# A helical minibinder against a methyltransferase domain

The target is a methyltransferase type 11 domain-containing protein from Spermatophyta.

Target sequence: MMLRDVSSCNTYNYGDALYWDTRYVQEAGSFDWYQCYSALRPYVRHCVSTSSRVLMVGCGNAVMSEDMVKDGYEEIVNVDISTVAIDMMKRKYEDVPQMKYLQMDVRDMSFFPDESFDAVIDKGTLDSLMCGTNAPMCAAQMLGEVSRLLKNGGVYMLVTRGPKFLLVTSKLYFETSNNCCFLLCVDNIW

Starting binder sequence: DDDDDDKKKKAKKALKQLEKELKKLLKEIKDDDDDDDDDDDDDDEEERAQWLVVFLLADAFGPLKRVGLSPSEWKKIKKEIYELAEEFEKKLKR

In silico complex, binder last:
């Protein structure tokens, strides 16, 4: 039933849990809207150590966390607003202790304590919020939570198709002592 | 304490700078409007503006987090940031 991709940015409410629940039921298989892990691996390995506690926001039914665990990542917490996606992935990976799955709205992640993650990986979730109503406010809410959850020196890695008119790489970072978060624009990766 | 008051002043200064950058961005977007007979370009311009706001918001959170506000003051500053983002979108749509 998917009638449009996230990169086209339209007025439909992509942040709505009902929309994503319906989509995941209709497309029960795994799909990946953005670059696969093999393409992202050089950047992930550069910015995020395998010993990091990683938060994957808006995980959907993507297999990136599984690929990262196979590559040595020890703890990945995955969150998504869709209960259907989370229930499917919990069952799929019930025997993989490195991966956790929690239903959660990224604009309110108060379940997690301040500064509890070394890295946040966002593969298309900010993009989804930007297609919905109140996009700048919703984005600010998510970025506020991401900022709160990251430890000093933590990394926010954004994989985005971005706005069509921005064709250059950008760094968006939450710098604390001596590290920065990255903005990765997949369509414009050098 | 006096240390907390200094932190609040630093946060308010950073918030004022964010507001200034948002107003500058809004002015630049409206000054750059071309004569365009096609209505489809209005949606692209709004999307561009919204993404530029997101980048400004992302740039603001780092410095504000480094101020070291108490949890209650940080919650208040975040609420002000959310209101600035909402106000910008309203002004963009006129």
């Amino acid at each position: 039933m998917m009638l449009r991709d996230v990169s086209s940015c339209n007025t439909y409410n992509y942040g709505d849990a009902l929309y994503w629940d319906t989509r995941y039921v209709q497309e029960a298989g795994s799909f990946d809207w953005y670059q696969c892990y093999s393409a992202l691996r050089p950047y992930v390995r550069h910015c995020v150590s395998t010993s990091s506690r990683v938060l994957m926001v808006g995980c959907g039914n993507a297999v990136m966390s599984e690929d990262m665990v196979k590559d040595g990542y020890e703890e990945i917490v995955n969150v998504d607003i869709s209960t259907v996606a989370i229930d499917m992935m919990k069952r799929k990976y019930e025997d993989v202790p490195q991966m956790k799955y929690l239903q959660m709205d990224v604009r309110d992640m108060s379940f997690f304590p301040d500064e509890s993650f070394d890295a946040v990986i966002d593969k298309g979730t900010l993009d989804s919020l930007m297609c919905g109503t109140n996009a700048p406010m919703c984005a600010a809410q998510m970025l506020g939570e991401v900022s709160r959850l990251l430890k000093n020196g933590g990394v926010y890695m954004l994989v985005t198709r971005g706005p069509k008119f921005l064709l250059v790489t950008s760094k968006l970072y939450f710098e604390t002592s001596n590290n920065c978060c990255f903005l990765l624009c997949v369509d414009n990766i050098w | 304490d006096d240390d907390d008051d200094d932190k609040k002043k630093k946060a308010k200064k950073a918030l004022k700078q964010l507001e200034k950058e948002l107003k500058k961005l809004l002015k630049e977007i409206k000054d750059d409007d071309d004569d365009d007979d096609d209505d489809d370009d209005d949606d692209d311009e709004e999307e561009r503006a919204q993404w530029l706001v997101v980048f400004l918001l992302a740039d603001a959170f780092g410095p504000l987090k480094r101020v070291g506000l108490s949890p209650s003051e940080w919650k208040k500053i975040k609420k002000e940031i959310y209101e600035l983002a909402e106000e910008f979108e309203k002004k963009l749509k006129r």

Every structure and effect described here comes from a model's prediction of the interface, not from measurement.

## The binder's second and third helices

Step 1 mutates the binder's Arg48 to Asn and Leu57 to Pro, and predicted affinity falls sharply. In the starting design, these helix 2 residues lie against the target's Phe165 and Ala140, respectively. The variant cannot be placed reliably. Proline may disrupt the helix, but the two effects are not separated.

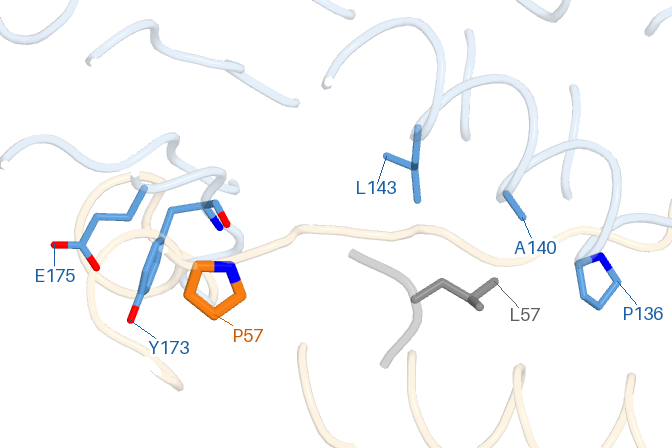
Leu57 to Pro, overlaid on the earlier pose near the target's Pro136, Ala140 and Leu143, with the old side chain gray, the new one orange and target residues blue. These views use one predicted model apiece and draw its polar contacts as dashes; some don't hold up in repeat predictions, and the text doesn't count them.

Step 2 changes Asp44 to Phe, Ile81 to Glu and Glu89 to Arg, making the binder far less likely to bind, by the model. Of the original residues, only Glu89 holds a steady contact, with the target's Pro136. Placement is again uncertain. A charge replacing Ile81 might disturb the binder's own packing.

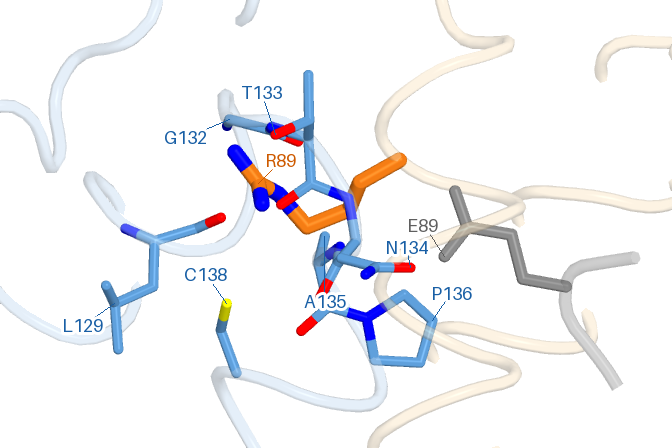
Glu89 to Arg, overlaid on the earlier pose near the target's Asn134, Ala135 and Pro136.

In step 3, Arg48 to Gln, Lys65 to Ser and Lys78 to Ala are predicted to weaken binding greatly. No dependable pose emerges. Serine may be too short to replace Lys65's hydrogen bonds to the backbone of the target's Ser147 and Leu150, and Arg48's contact with target Phe165 is also at stake. The starting sequence remains the working design.

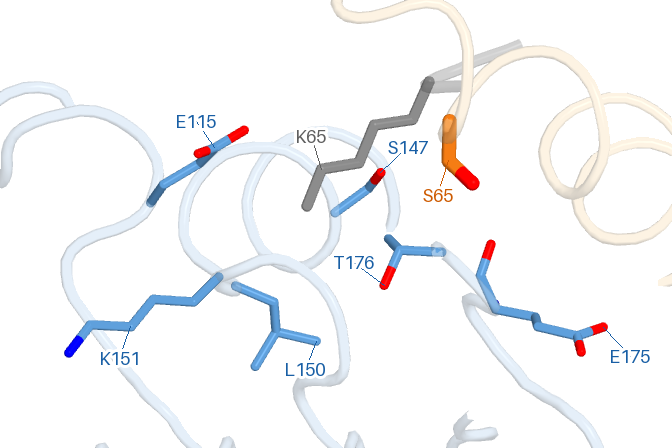
Lys65 to Ser, overlaid on the earlier pose near the target's Glu115, Ser147 and Leu150.

Step 4 mutates Ala85 to Ile in helix 3, and predicted affinity rises. Alanine reaches only the target's Pro136, whereas isoleucine also meets Met137, probably filling this nonpolar patch better. Other contacts rearrange: the binder's Val54 and Phe61 lose some packing, Leu57 gains some, and Lys65 forms a salt bridge with target Glu115. Ile85 enters the working design.

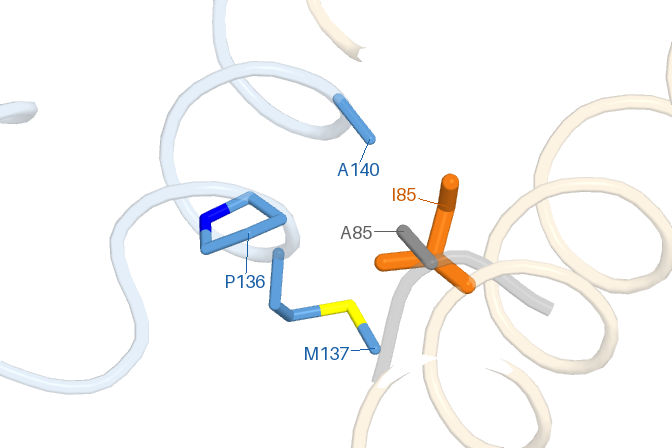
Ala85 to Ile beside the target's Pro136, Met137 and Ala140.

## Around the target's Met130, Ser147 and Phe165

Step 5, Glu47 to Lys, leaves predicted affinity essentially unchanged. This helix 2 residue trades a glancing contact with the target's Gly162 for equally faint ones with Met130 and Cys131. Neither charge finds a partner, which may explain the indifference. Glu47 stays.

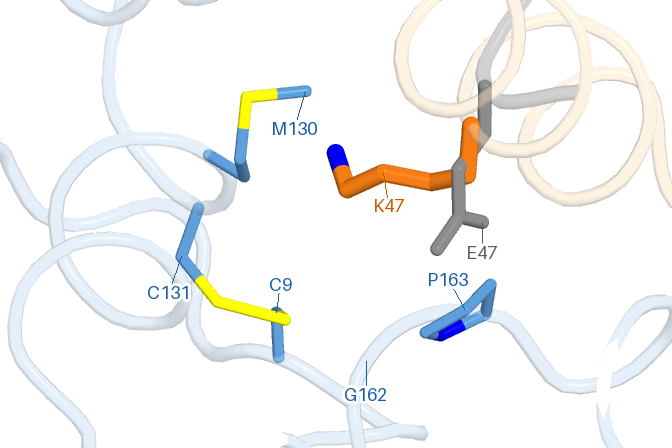
Glu47 to Lys near the target's Met130, Cys131 and Gly162.

With Trp74 to Tyr in step 6, the binder is about as likely to bind, by the model. In helix 3, tryptophan rests on the target's Ser147 and Arg148. Tyrosine keeps the Arg148 contact and hydrogen-bonds to Ser147 and the Gly144 backbone, perhaps just offsetting its smaller ring. The working design keeps Trp74.

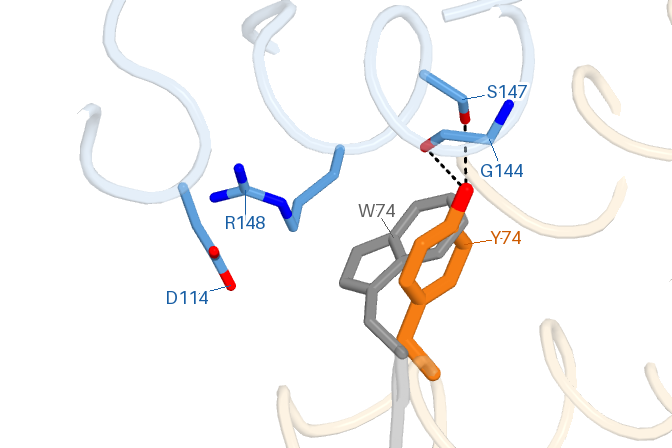
Trp74 to Tyr beside the target's Gly144, Ser147 and Arg148.

Step 7 pairs Phe55 to Met with Gly62 to His and is predicted to strengthen binding. Where phenylalanine meets the target's Leu167, flexible methionine settles against Phe165, Leu166 and Thr169. His62 hydrogen-bonds to target Asp187, where glycine had no lasting contact, and the binder's Trp51 gains target Leu166. Either helix 2 mutation could be responsible, and both are carried forward.

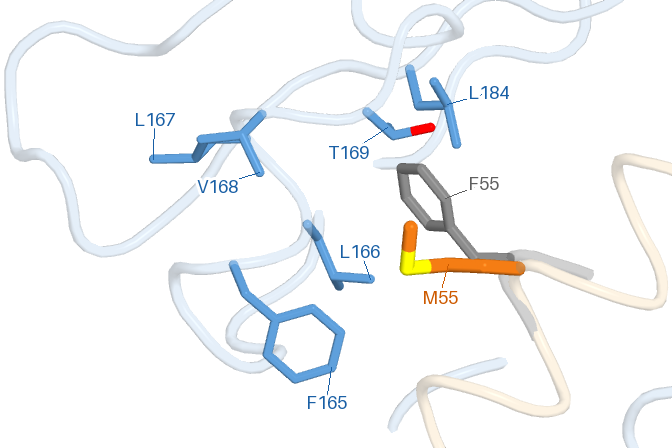
Phe55 to Met among the target's Phe165, Leu166, Leu167 and Thr169.

## The face toward the target's Pro136 and Met137

Step 8 combines Arg48 to Met, Lys65 to Gln and Ile85 to Trp, and predicted affinity drops steeply. The binder shifts position. Met48 still meets the target's Phe165, but Gln65 lies against Gly144 and Arg148, without lysine's salt bridge and backbone hydrogen bonds. Trp85 keeps target Pro136 but loses Met137. Lost polar bonds and excess bulk are both plausible causes.

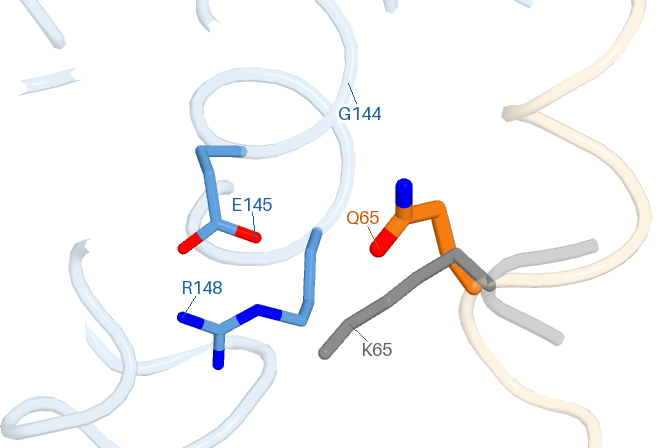
Lys65 to Gln near the target's Gly144, Glu145 and Arg148, with the old binder overlaid on the new pose.

In step 9, Leu52 to Met, Lys78 to Asp and Ile85 to Leu make the binder much less likely to bind, by the model. The pose moves here too, although Met52 retains the target's Phe165. Asp78 gives up lysine's salt bridge with target Glu145, which might repel it, and lies against Met137. Leu85 only grazes that methionine. No single mutation can be blamed, and Ile85 stays.

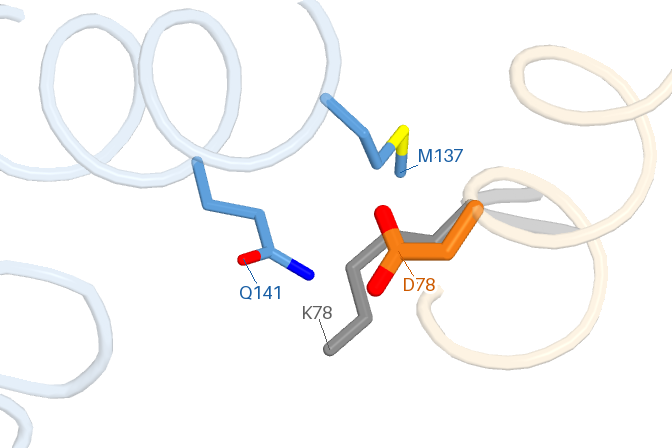
Lys78 to Asp near the target's Met137 and Gln141, with the old binder overlaid on the new pose.

Step 10, Ala58 to Ile with Ile85 back to Ala, is predicted to weaken binding. Ile58 adds contacts with the target's Leu143 and Phe182, while Ala85 loses Met137. Step 4 suggests that the reversion is costly, so Ile58's own effect stays unclear. Neither is kept.

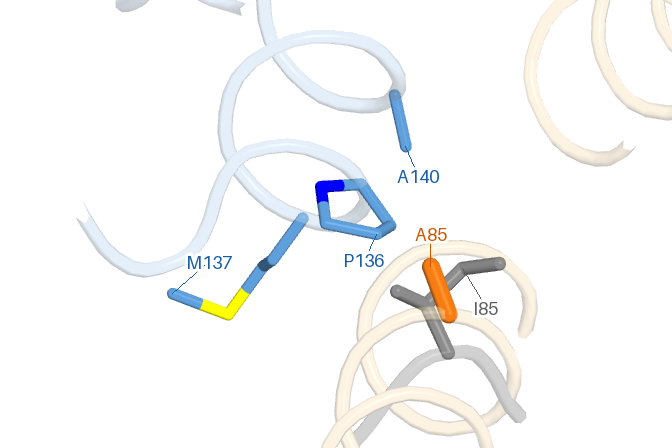
Ile85 to Ala beside the target's Pro136, Met137 and Ala140, with the old binder overlaid on the new pose.

## Across the binder's surface

Step 11 makes Asp44 to Glu and Gly68 to Gln, and predicted affinity holds level. Neither acid at binder position 44 engages the target steadily, and Gln68, in a loop, only brushes the target's Asn152. Both seem peripheral, and the working design is unchanged.

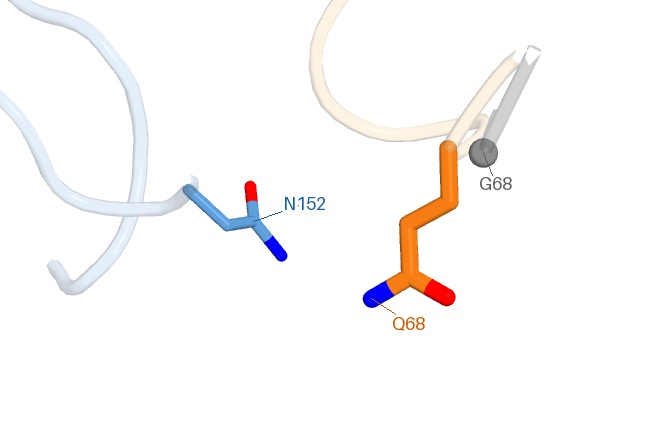
Gly68 to Gln near the target's Asn152.

In step 12, Glu47 to Lys and Glu86 to Lys have no clear effect on predicted binding. Position 47 exchanges contact with the target's Pro163 for a hydrogen bond to the Met130 backbone, and Lys86 sits more firmly on target Met137 than glutamate does. New contacts need not bring a net gain, and neither mutation is adopted.

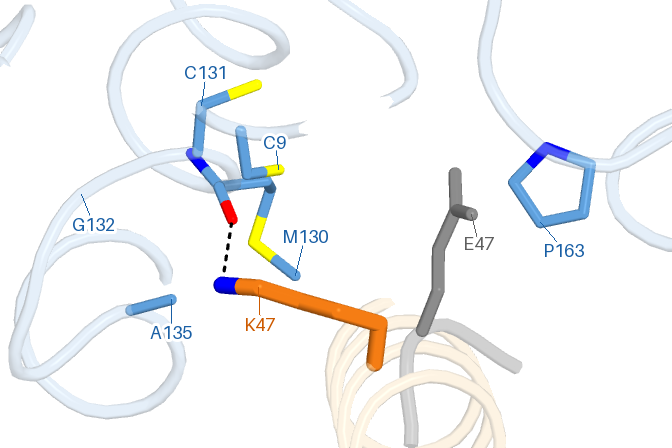
Glu47 to Lys near the target's Cys9, Met130 and Pro163.

Step 13 introduces Leu52 to Phe, Lys78 to Ser and Glu86 to Phe, with little change in predicted affinity. Phe52 still meets the target's Phe165, and position 86 still skims Met137. Ser78 loses the salt bridge to target Glu145 but also avoids the like charge of Arg148, so these effects may cancel. New backbone hydrogen bonds from the binder's Trp74 and Glu89 could also compensate. The working design stands.

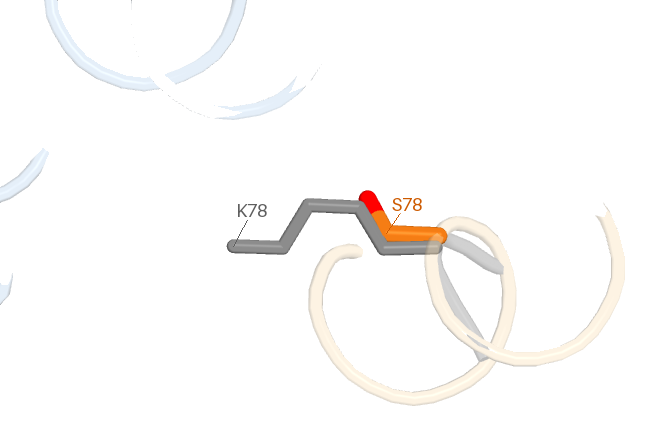
Lys78 to Ser, with the old binder overlaid on the new pose and no target residue near enough to draw.

## The target's loops

Step 14, Lys65 to Glu alone, lowers predicted affinity. Lysine pairs with the target's Glu115 and donates hydrogen bonds to the backbone of Ser147 and Leu150. Glutamate can do neither and makes only faint contacts. This suggests that the site favors a positive hydrogen-bond donor, consistent with steps 3 and 8. Lys65 is retained.

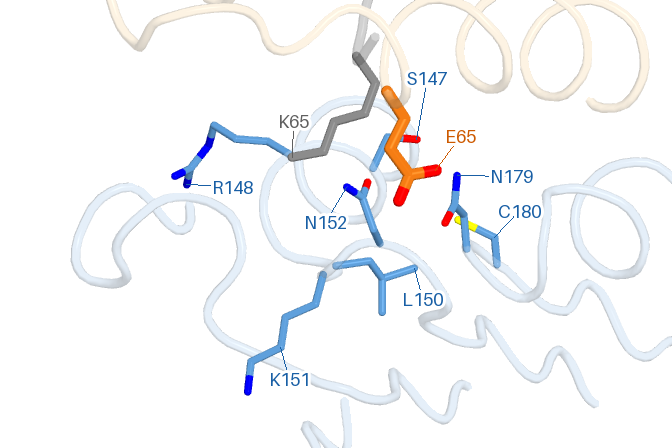
Lys65 to Glu near the target's Ser147, Leu150 and Asn152.

After Pro71 to Ile in step 15, the binder is less likely to bind, by the model. Proline sits against the target's Asp114, which isoleucine hardly reaches. Its rigid ring may also help shape the start of helix 3, a place where proline is often welcome. Pro71 stays.

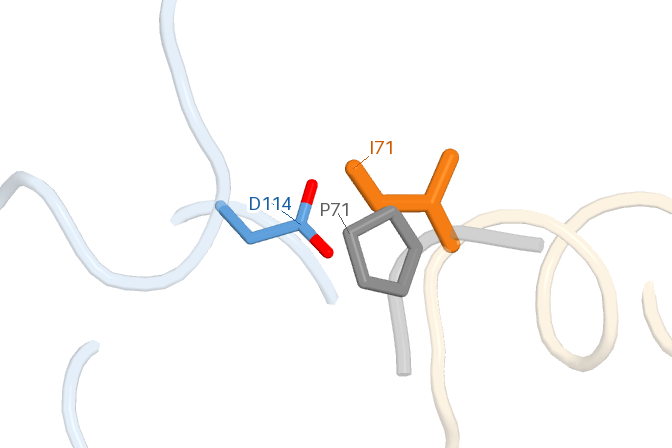
Pro71 to Ile beside the target's Asp114.

Step 16 brings together Glu47 to Lys, Gln50 to Glu and Lys93 to Tyr, and predicted affinity rises. Position 47 moves from the target's Pro163 to Cys9, and Glu50 rests on Pro136, which glutamine only grazes. Tyr93 lightly touches target Asn134, Ala135 and Pro136, where lysine had no steady contact. The binder's Glu89 gains hydrogen bonds to target Asn134 and the Met137 backbone. Lys47 brought no gain in steps 5 and 12, which hints at the other mutations or the combination. All three are kept.

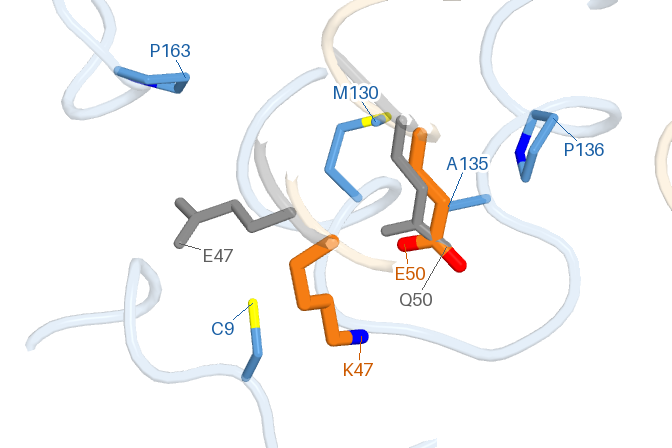
Gln50 to Glu and Glu47 to Lys near the target's Cys9, Met130, Pro136 and Pro163.

## What the predictions favor against this target

The best design overall comes from step 16 and carries Lys47, Glu50, Met55, His62, Ile85 and Tyr93. Its interface is modelled with confidence, and it is far more likely to bind than the starting design, by the model.

Final binder sequence: DDDDDDKKKKAKKALKQLEKELKKLLKEIKDDDDDDDDDDDDDDEEKRAEWLVVMLLADAFHPLKRVGLSPSEWKKIKKEIYELIEEFEKKLYR

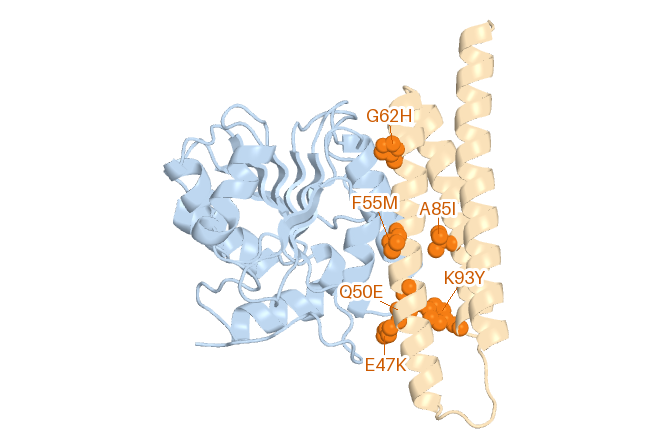
The final complex, with the target pale blue, the binder pale orange and side chains that differ from the start as orange spheres.

The predictions favor a broad nonpolar face on helix 2. The binder's Trp51 spans the target's Leu126, Met130, Pro163 and Phe165, while Leu57 and Phe61 cover the helix around Leu143, though none of the three is mutated alone. Met55, against target Phe165 and Leu166, is favored together with His62, which ends up beside target Ile189.

On helix 3, isoleucine at position 85 has the clearest support, covering the target's Pro136 and Met137 next to the binder's Tyr82 and Glu89. Position 65 favors lysine, for target Glu115 and the nearby backbone, and position 71 favors proline. Position 74 accepts tryptophan or tyrosine, while positions 44, 47, 68 and 86 look comparatively tolerant.

The predictions argue against an acid at binder position 65, isoleucine at 71 and alanine at 85. Proline at 57, aspartate at 78, tryptophan or leucine at 85, and replacements of Arg48 also call for caution, although each appears only alongside other mutations.